Client: The target is the N-terminal phage integrase SAM-like domain-containing protein from Lachnospiraceae.

Target sequence: MHKTFDFKKYVEYKVYSVTTIKKGYGFRVLLTFADESTKTQQHAGFTTKREANAFRDEVIGQLHTGTYIVYGKIRVEEFMIFWLEDIMRPRITDDTYTTYKSSIKNYIVPQLGKMYMSTLNQGYIRKLYNAVAEKYESVAKNVRTIMKTSLEYAFNKMYWQQILRRESIYRRK

Starting minibinder: MTNAELFFSMTPEQRQRFFSFVYTSGVKPPDSVKEALKEFGKYIVKNSDSKEDKEFYKLMKEFMKNN

Predicted starting complex, target first:
Amino acid sequence: MHKTFDFKKYVEYKVYSVTTIKKGYGFRVLLTFADESTKTQQHAGFTTKREANAFRDEVIGQLHTGTYIVYGKIRVEEFMIFWLEDIMRPRITDDTYTTYKSSIKNYIVPQLGKMYMSTLNQGYIRKLYNAVAEKYESVAKNVRTIMKTSLEYAFNKMYWQQILRRESIYRRK
Amino acid sequence: MTNAELFFSMTPEQRQRFFSFVYTSGVKPPDSVKEALKEFGKYIVKNSDSKEDKEFYKLMKEFMKNN
Repeated sequence: MHKTFDFKKYVEYKVYSVTTIKKGYGFRVLLTFADESTKTQQHAGFTTKREANAFRDEVIGQLHTGTYIVYGKIRVEEFMIFWLEDIMRPRITDDTYTTYKSSIKNYIVPQLGKMYMSTLNQGYIRKLYNAVAEKYESVAKNVRTIMKTSLEYAFNKMYWQQILRRESIYRRK
Repeated sequence: MTNAELFFSMTPEQRQRFFSFVYTSGVKPPDSVKEALKEFGKYIVKNSDSKEDKEFYKLMKEFMKNN
């Protein structure tokens, strides 16, 4: 049934219209997965309906290209699985994939997997590195590479989401 | 150290302020990720006395010297 791979592969999506939500405007996104399970994500806090619709258009574009992620609302485990399976898989050998999958399962997820991406920081990451380095240098190297590469991807996607949101609003002038 | 490692050295509250800063600022896209981090660090020490903001500024300055 439901696993932590919710954003790995949605097979359908629906983006609801902008409505009033609490003190402002927002909209919902419904994701449907191959096992027929669903997940709803809400984007709120927009002062104007125009701003909410501009961001909604950006989300629709990301859903179409398969790059839609709300990093503040996903766990490290969910992100790591998405990154390995959907982003890295076509770029690495089968041997590297097996090594990365093992390192994520056995070293990264046990310490960081339940944590939300929004609360992750270098302090927790350094603690992970120290614990692994105590045992095996080659495993520690792999864990550091996985963390550096995956978090670079996550940061770049979060940054570009803000730039695209800003440019979408200003370009309407 | 990478741009992402500097970002993840921020507190969650600093990250929210960083993205608000990026959303409202004139910092240019893609070639500007590093510049956005630099300008944010300069911005927060001008507008805050907090220990966490001063610590981030120091870390950002070291990052820029080495990268």

Consultant: The structures and outcomes discussed here are computed by a structural model, and however plausible, none has been verified by measurement.

Client: The first round mutates the binder with T2V and S32E. What happens?

Consultant: Computed binding goes down sharply, and the starting design remains the running best. Both positions lie in loops, T2 grazing target E152 and S32 grazing target Y159. The variant cannot be placed reliably on the target, a loss that such light contacts do little to explain.

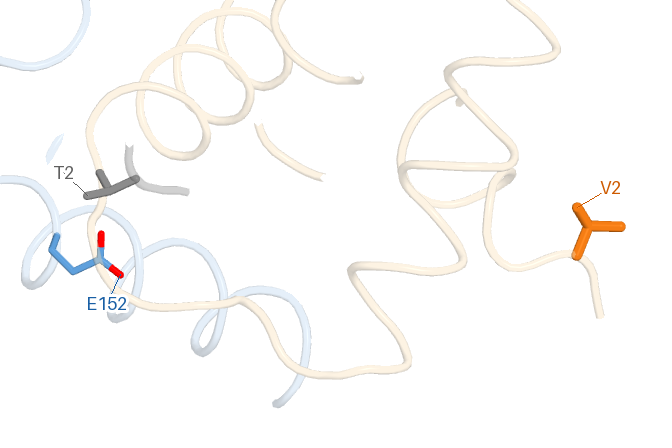
T2V near target E152, with the old side chain gray, the new one orange and target residues blue, as in all the close-ups. In every panel, a dashed line is a polar contact in that particular model; some don't hold up in repeat predictions, and the text doesn't count them.

Client: What about E5D, F7Y, F18W and Y23K?

Consultant: The set is predicted to be beneficial and becomes the running best. In helix 1, E5 rested against target Q122 and K148, whereas the shorter D5 hydrogen-bonds to Q122 and forms a salt bridge with K148. Y7 keeps the contact with target F155 and adds M158. In helix 2, W18 lays a larger ring against the same target pair, F155 and Y159. K23 gives up the tyrosine's packing on target R165, R166 and I169 and only brushes R166. The pose also shifts, and binder F8 gains target N121 and I125, so no single mutation can take the credit.

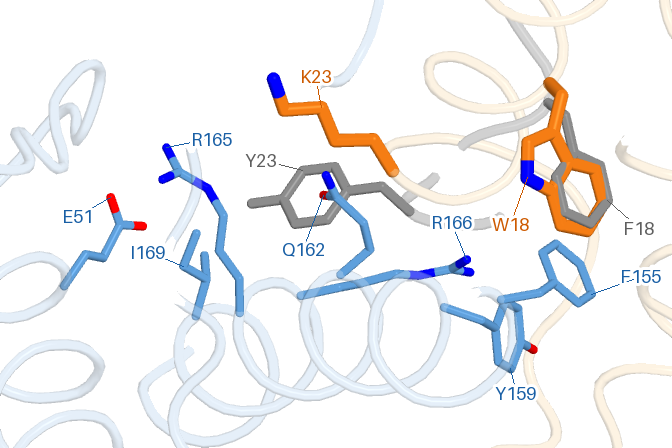
Y23K and F18W with target F155, Y159, R165, R166 and I169.

Client: And Y7F with K23Y?

Consultant: This ranks far lower, with no dependable pose. Y7 loses its hydroxyl beside target F155 and M158, and a ring replaces the lysine near target R166. Both mutations restore starting residues, which suggests that their worth depends on the rest of the binder.

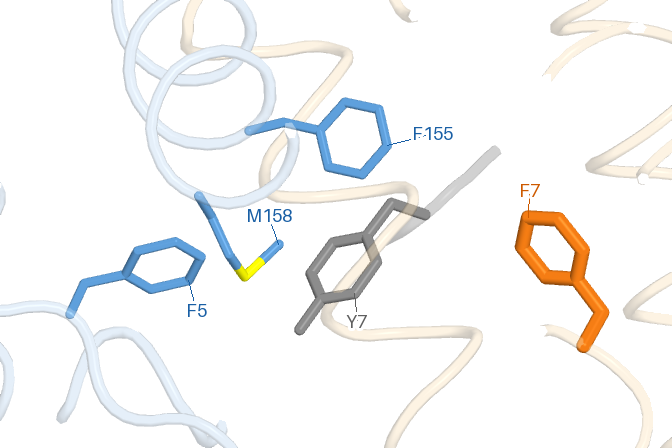
Y7F beside target F155 and M158.

Client: How do P12I and S32V fare?

Consultant: They are predicted to be strongly deleterious. P12, in helix 2, has no lasting target contact, and S32 only skims target Y159, yet the model no longer settles on a complex. The contacts offer no reason, though two β-branched side chains might disturb the binder's own shape.

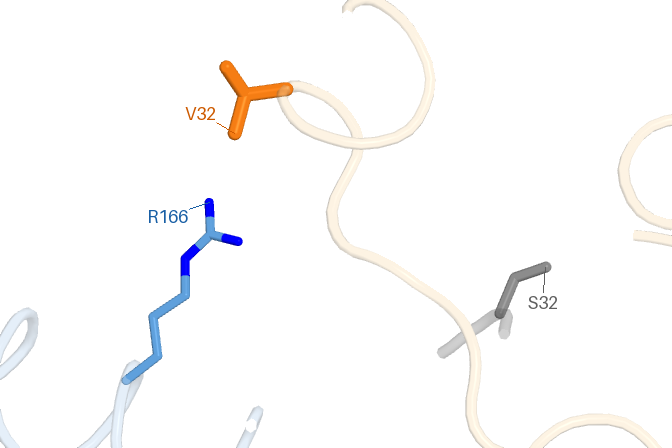
S32V with target R166.

Client: What do Q16M and V27W do?

Consultant: By the model, the binder is much less likely to bind. Q16 in helix 2 lightly meets target H2, and V27 in a loop lightly meets target R166. Both become larger hydrophobic residues, but with the placement uncertain, there is no sign that the added bulk finds anywhere to pack.

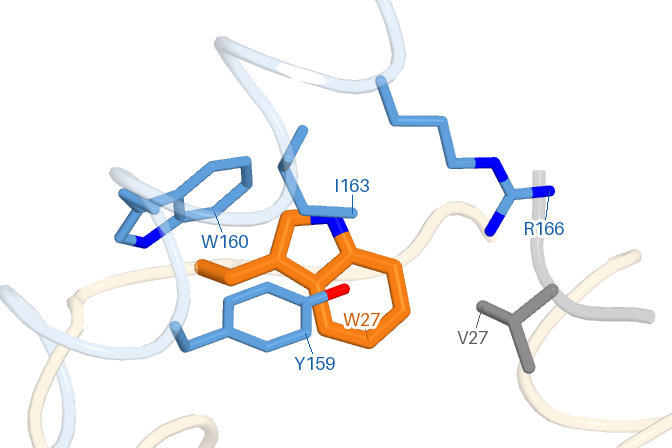
V27W with target Y159, W160, I163 and R166.

Client: What about P29A alone?

Consultant: It ranks far lower and is dropped. This loop proline makes no steady contact with the target, and the alanine variant has no trustworthy pose. Proline restricts the backbone, so in this design it may be holding the loop in a useful shape.

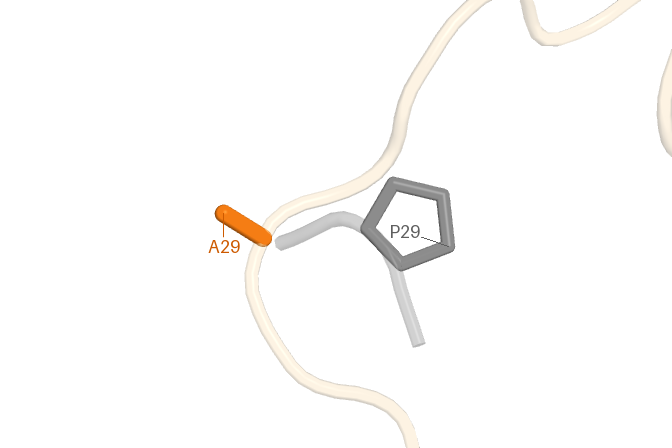
P29A, with no target residue near enough to be drawn.

Client: How about Y7V and F8N?

Consultant: The pair is predicted to be very harmful, leaving no convincing complex. Y7 covers target F155 and M158. F8 nestles among target L120, N121, Q122, I125 and L151, and forms a backbone-to-backbone hydrogen bond with Q122. Swapping both rings for a small valine and a polar asparagine plausibly strips helix 1 of much of its hydrophobic grip.

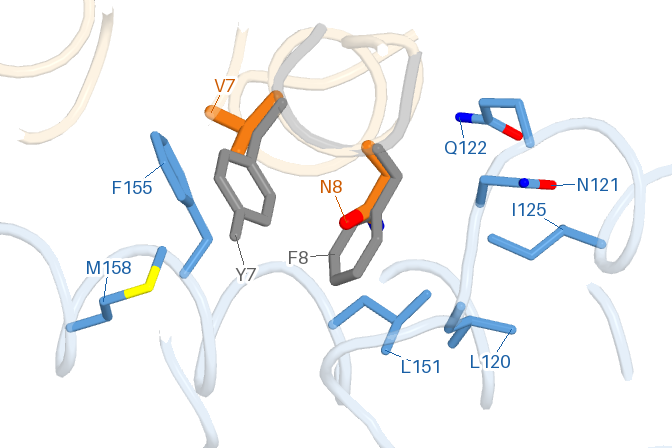
F8N and Y7V with target L120, Q122, I125, L151, F155 and M158.

Client: What comes of F8W, S9L, V22T and P29Q?

Consultant: Computed binding falls steeply, and the pose becomes unreliable. Tryptophan may be too large for the site F8 fills. Threonine puts a hydroxyl where V22 sits against target Y159 and I163. S9 only grazes target Q122, and P29 has no regular partner. Any of these mutations could be responsible.

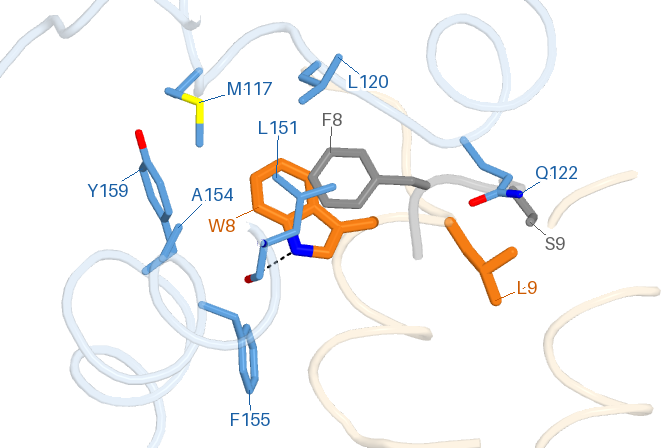
F8W and S9L with target L120, Q122, L151 and F155.

Client: And A4L?

Consultant: That mutation is predicted to be highly deleterious. A4, in helix 1, lies against target L151, E152 and F155, with its backbone hydrogen-bonded to E152. With leucine the model finds no clear placement. I infer that the helix approaches the target so closely here that a larger side chain has no room.

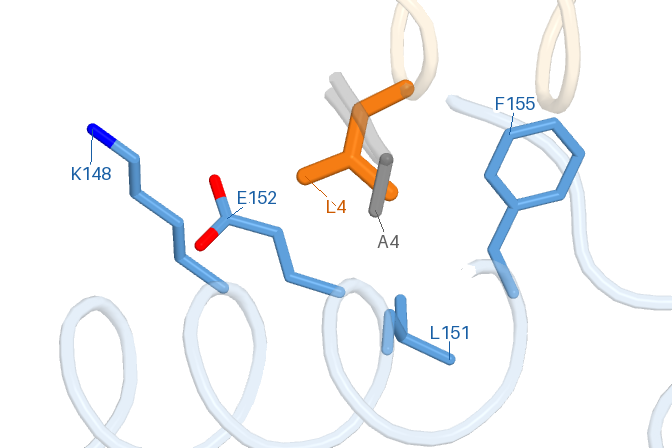
A4L with target K148, L151, E152 and F155.

Client: What is the result of Y7M, R15E, K23L and V33I?

Consultant: The variant ranks far lower, with no secure pose. R15, in helix 2, hydrogen-bonds to the backbone of target S118 and L120, and glutamate cannot donate such bonds. That is a plausible cause, but the round also removes the Y7 ring, puts leucine near target R166 and enlarges V33 against target F155 and Y159.

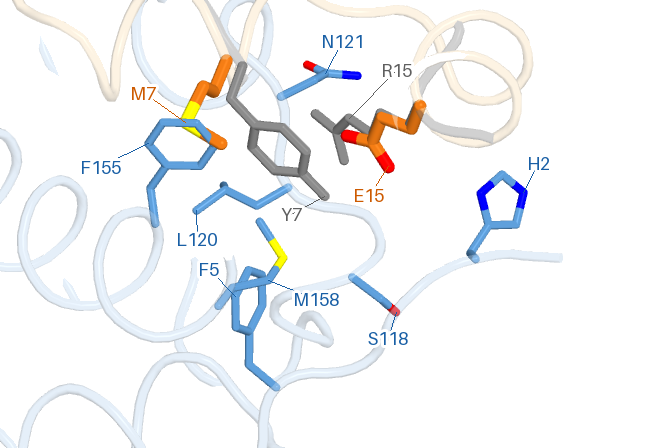
R15E and Y7M with target S118, L120, F155 and M158.

Client: How do D5E, K23Q and V33S compare?

Consultant: They are predicted to be helpful, and all are carried into the running best. E5 simply leans on target Q122, without the hydrogen bonds or the K148 salt bridge of D5, so those appear dispensable here. The neutral Q23 lightly touches a wider patch than lysine did, including target Q162, R165 and R166, and may suit the nearby arginines better. S33, in helix 3, keeps valine's partners, target F155 and Y159. Binder F19 also gains target Y71 and Q162, while A4 and F8 lose some packing.

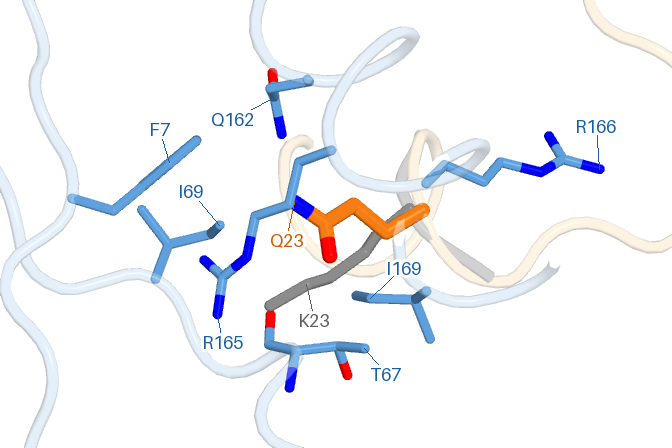
K23Q with target T67, I69, Q162, R165, R166 and I169.

Client: What about R15Y and S33N?

Consultant: The model makes this variant far less likely to bind and cannot position it with confidence. Tyrosine is unlikely to reproduce the arginine's bonds to the backbone of target S118 and L120, and asparagine may crowd target F155 and Y159. R15 again looks important, though it is not mutated on its own.

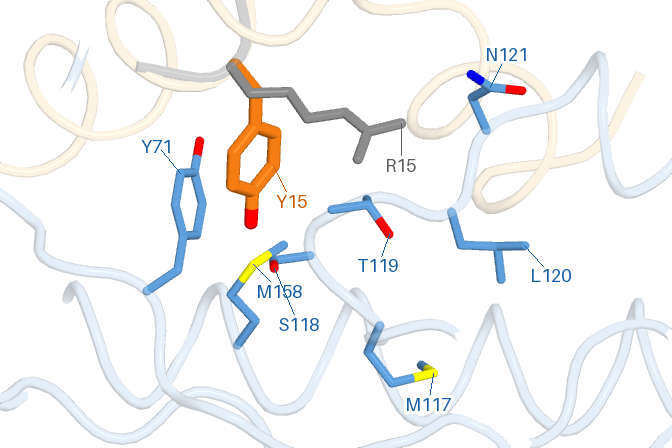
R15Y with target M117, S118, L120 and N121.

Client: And E13H, F19I, Q23L and S25G?

Consultant: Together they are predicted to be severely harmful, and no reliable complex emerges. Isoleucine removes the F19 ring from target Y71, M158 and Q162. Glycine removes the serine side chain that hydrogen-bonds to target R166, and leucine brings a nonpolar group to a largely polar patch. E13 has no consistent target contact. The separate effects cannot be untangled.

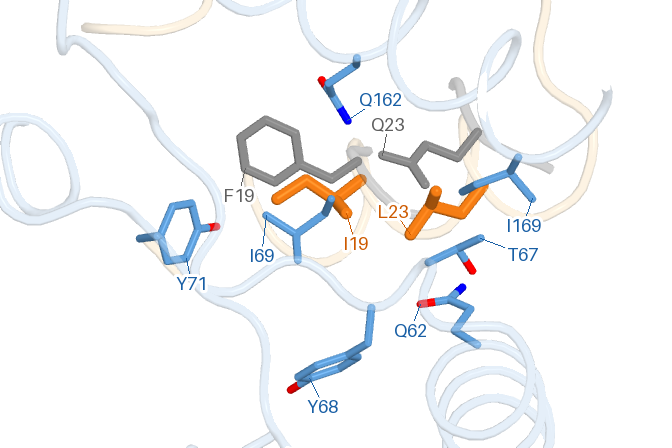
Q23L and F19I with target T67, I69, Y71 and Q162.

Client: What happens with N3D, Q23F, P29S and S33V?

Consultant: Computed binding drops heavily, and the pose is uncertain. N3 rests on target F155, and a negative charge there might be unwelcome with target E152 nearby. Position 23 loses its polar amide, and the loop loses a proline that now lies against target I163. V33 was present in earlier running bests, so valine there is not inherently incompatible.

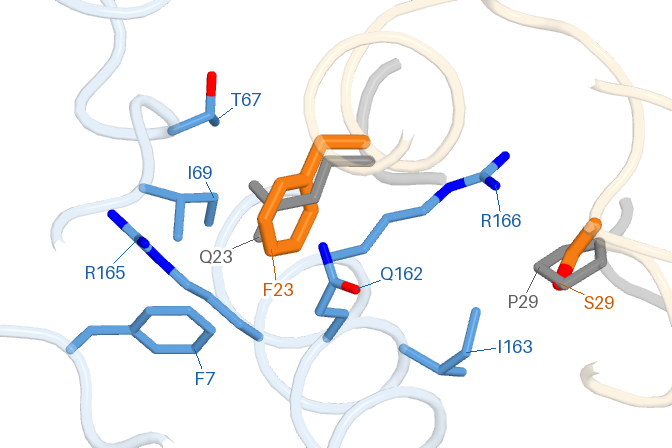
Q23F and P29S with target Q162, I163, R165 and R166.

Client: What does P29A do on the present running best?

Consultant: Here it is predicted to be beneficial, and it is kept. The proline packed against target I163, whereas alanine just brushes target Y159. The backbone of binder P30 gains a hydrogen bond to Y159, while binder S25 loses its bonds to target R166. The loop seems to settle differently. This same mutation ranked far lower before D5E, K23Q and V33S were adopted, so its effect depends on the surrounding sequence.

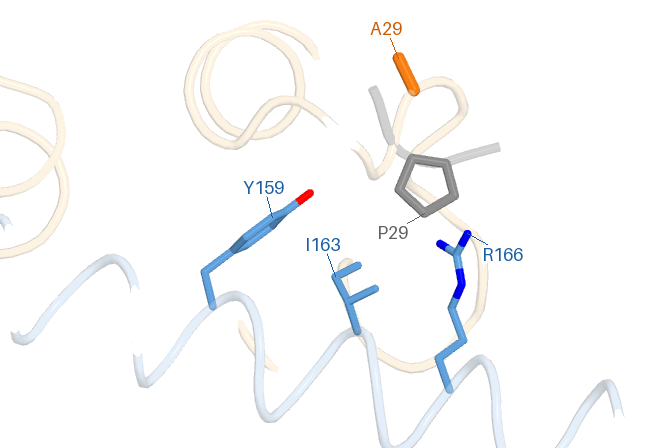
P29A with target Y159, I163 and R166.

Client: How about N3Q and E5Y?

Consultant: Computed binding goes up, making this the running best. Q3 retains the contact with target F155 and adds hydrogen bonds to target E152, one through its backbone. Y5 sets a broad ring against target Q122 in place of a glutamate. Binder T2 now meets target K148 and F8 packs against target Q122, though A4 no longer packs against E152. Either mutation may be behind the gain.

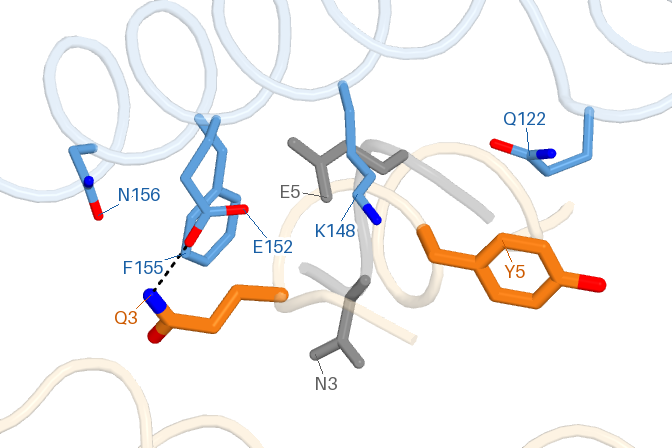
N3Q and E5Y with target Q122, K148, E152 and F155.

Client: And Q3N, Y5E, Q23R and E52D?

Consultant: This ranks much lower. N3 keeps the same contacts with target E152 and F155, and E5 still meets target Q122, but binder T2 loses target K148. R23 hydrogen-bonds to target Q162 yet brings its positive charge close to target R165. Position 52, in helix 4, stays off the interface. Charge repulsion may contribute, as may undoing the previous round, and a new hydrogen bond from binder S33 to target N156 does not make up the loss.

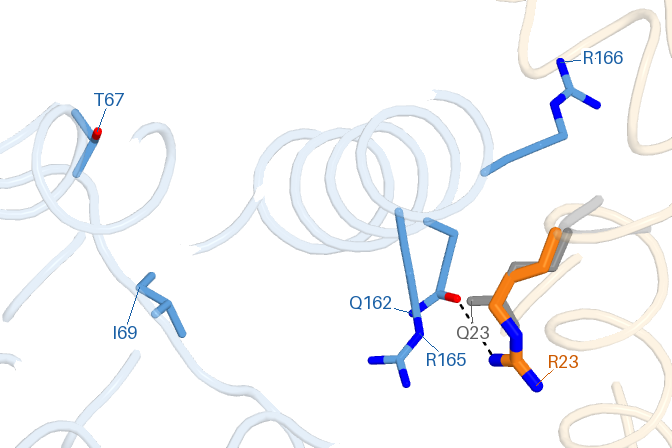
Q23R with target Q162, R165 and R166.

Client: What about Y5D?

Consultant: It is predicted to be strongly deleterious. The ring lying against target Q122 gives way to a short, charged side chain, and the pose is no longer credible. Tyrosine's broad surface seems valuable in this design, although aspartate bonded to target Q122 and K148 in an earlier running best, so the preference is probably not universal.

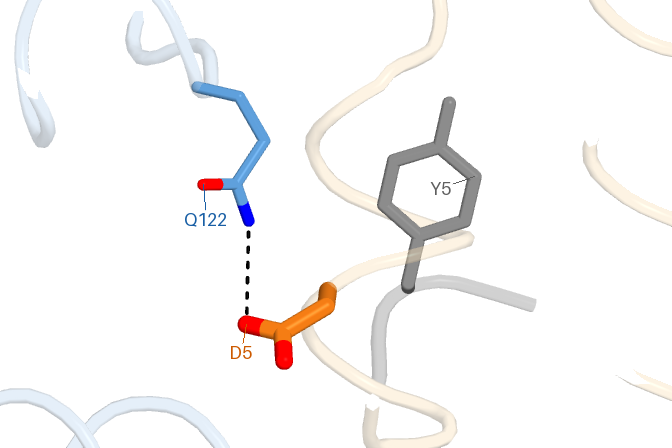
Y5D beside target Q122.

Client: Which design comes out best overall?

Consultant: The one reached with N3Q and E5Y. It ranks far higher than the start and has a confidently predicted interface. Its net mutations are N3Q, E5Y, F7Y, F18W, Y23Q, P29A and V33S.

Final minibinder: MTQAYLYFSMTPEQRQRWFSFVQTSGVKAPDSSKEALKEFGKYIVKNSDSKEDKEFYKLMKEFMKNN

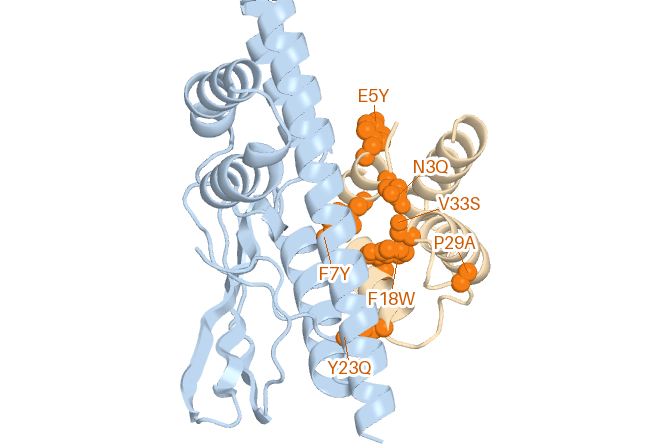
The whole final complex, with the target pale blue, the binder pale orange and side chains that differ from the start as orange spheres.

Client: So what does this target want from a binder?

Consultant: The predictions favor covering target F155 and Y159, with aromatic Y7 and W18 supported by binder S33, A36 and L37. In helix 1 they favor a small residue at 4, tyrosine at 5 against target Q122, phenylalanine at 8 between target L120 and L151, and an amide at 3 that bonds to target E152. In helix 2 they favor R15 for the backbone of target S118 and L120, F19 near target Y71 and Q162, V22 against target Y159 and I163, and a neutral, polar glutamine at 23.

They argue against leucine at 4 and, in the final design, aspartate at 5. Less directly, because those mutations come in groups, they discourage losing the rings at 7, 8 and 19, replacing R15, or placing arginine beside target R165. Alanine at 29 is favored only in the later sequence, and even lightly contacting loop positions deserve caution.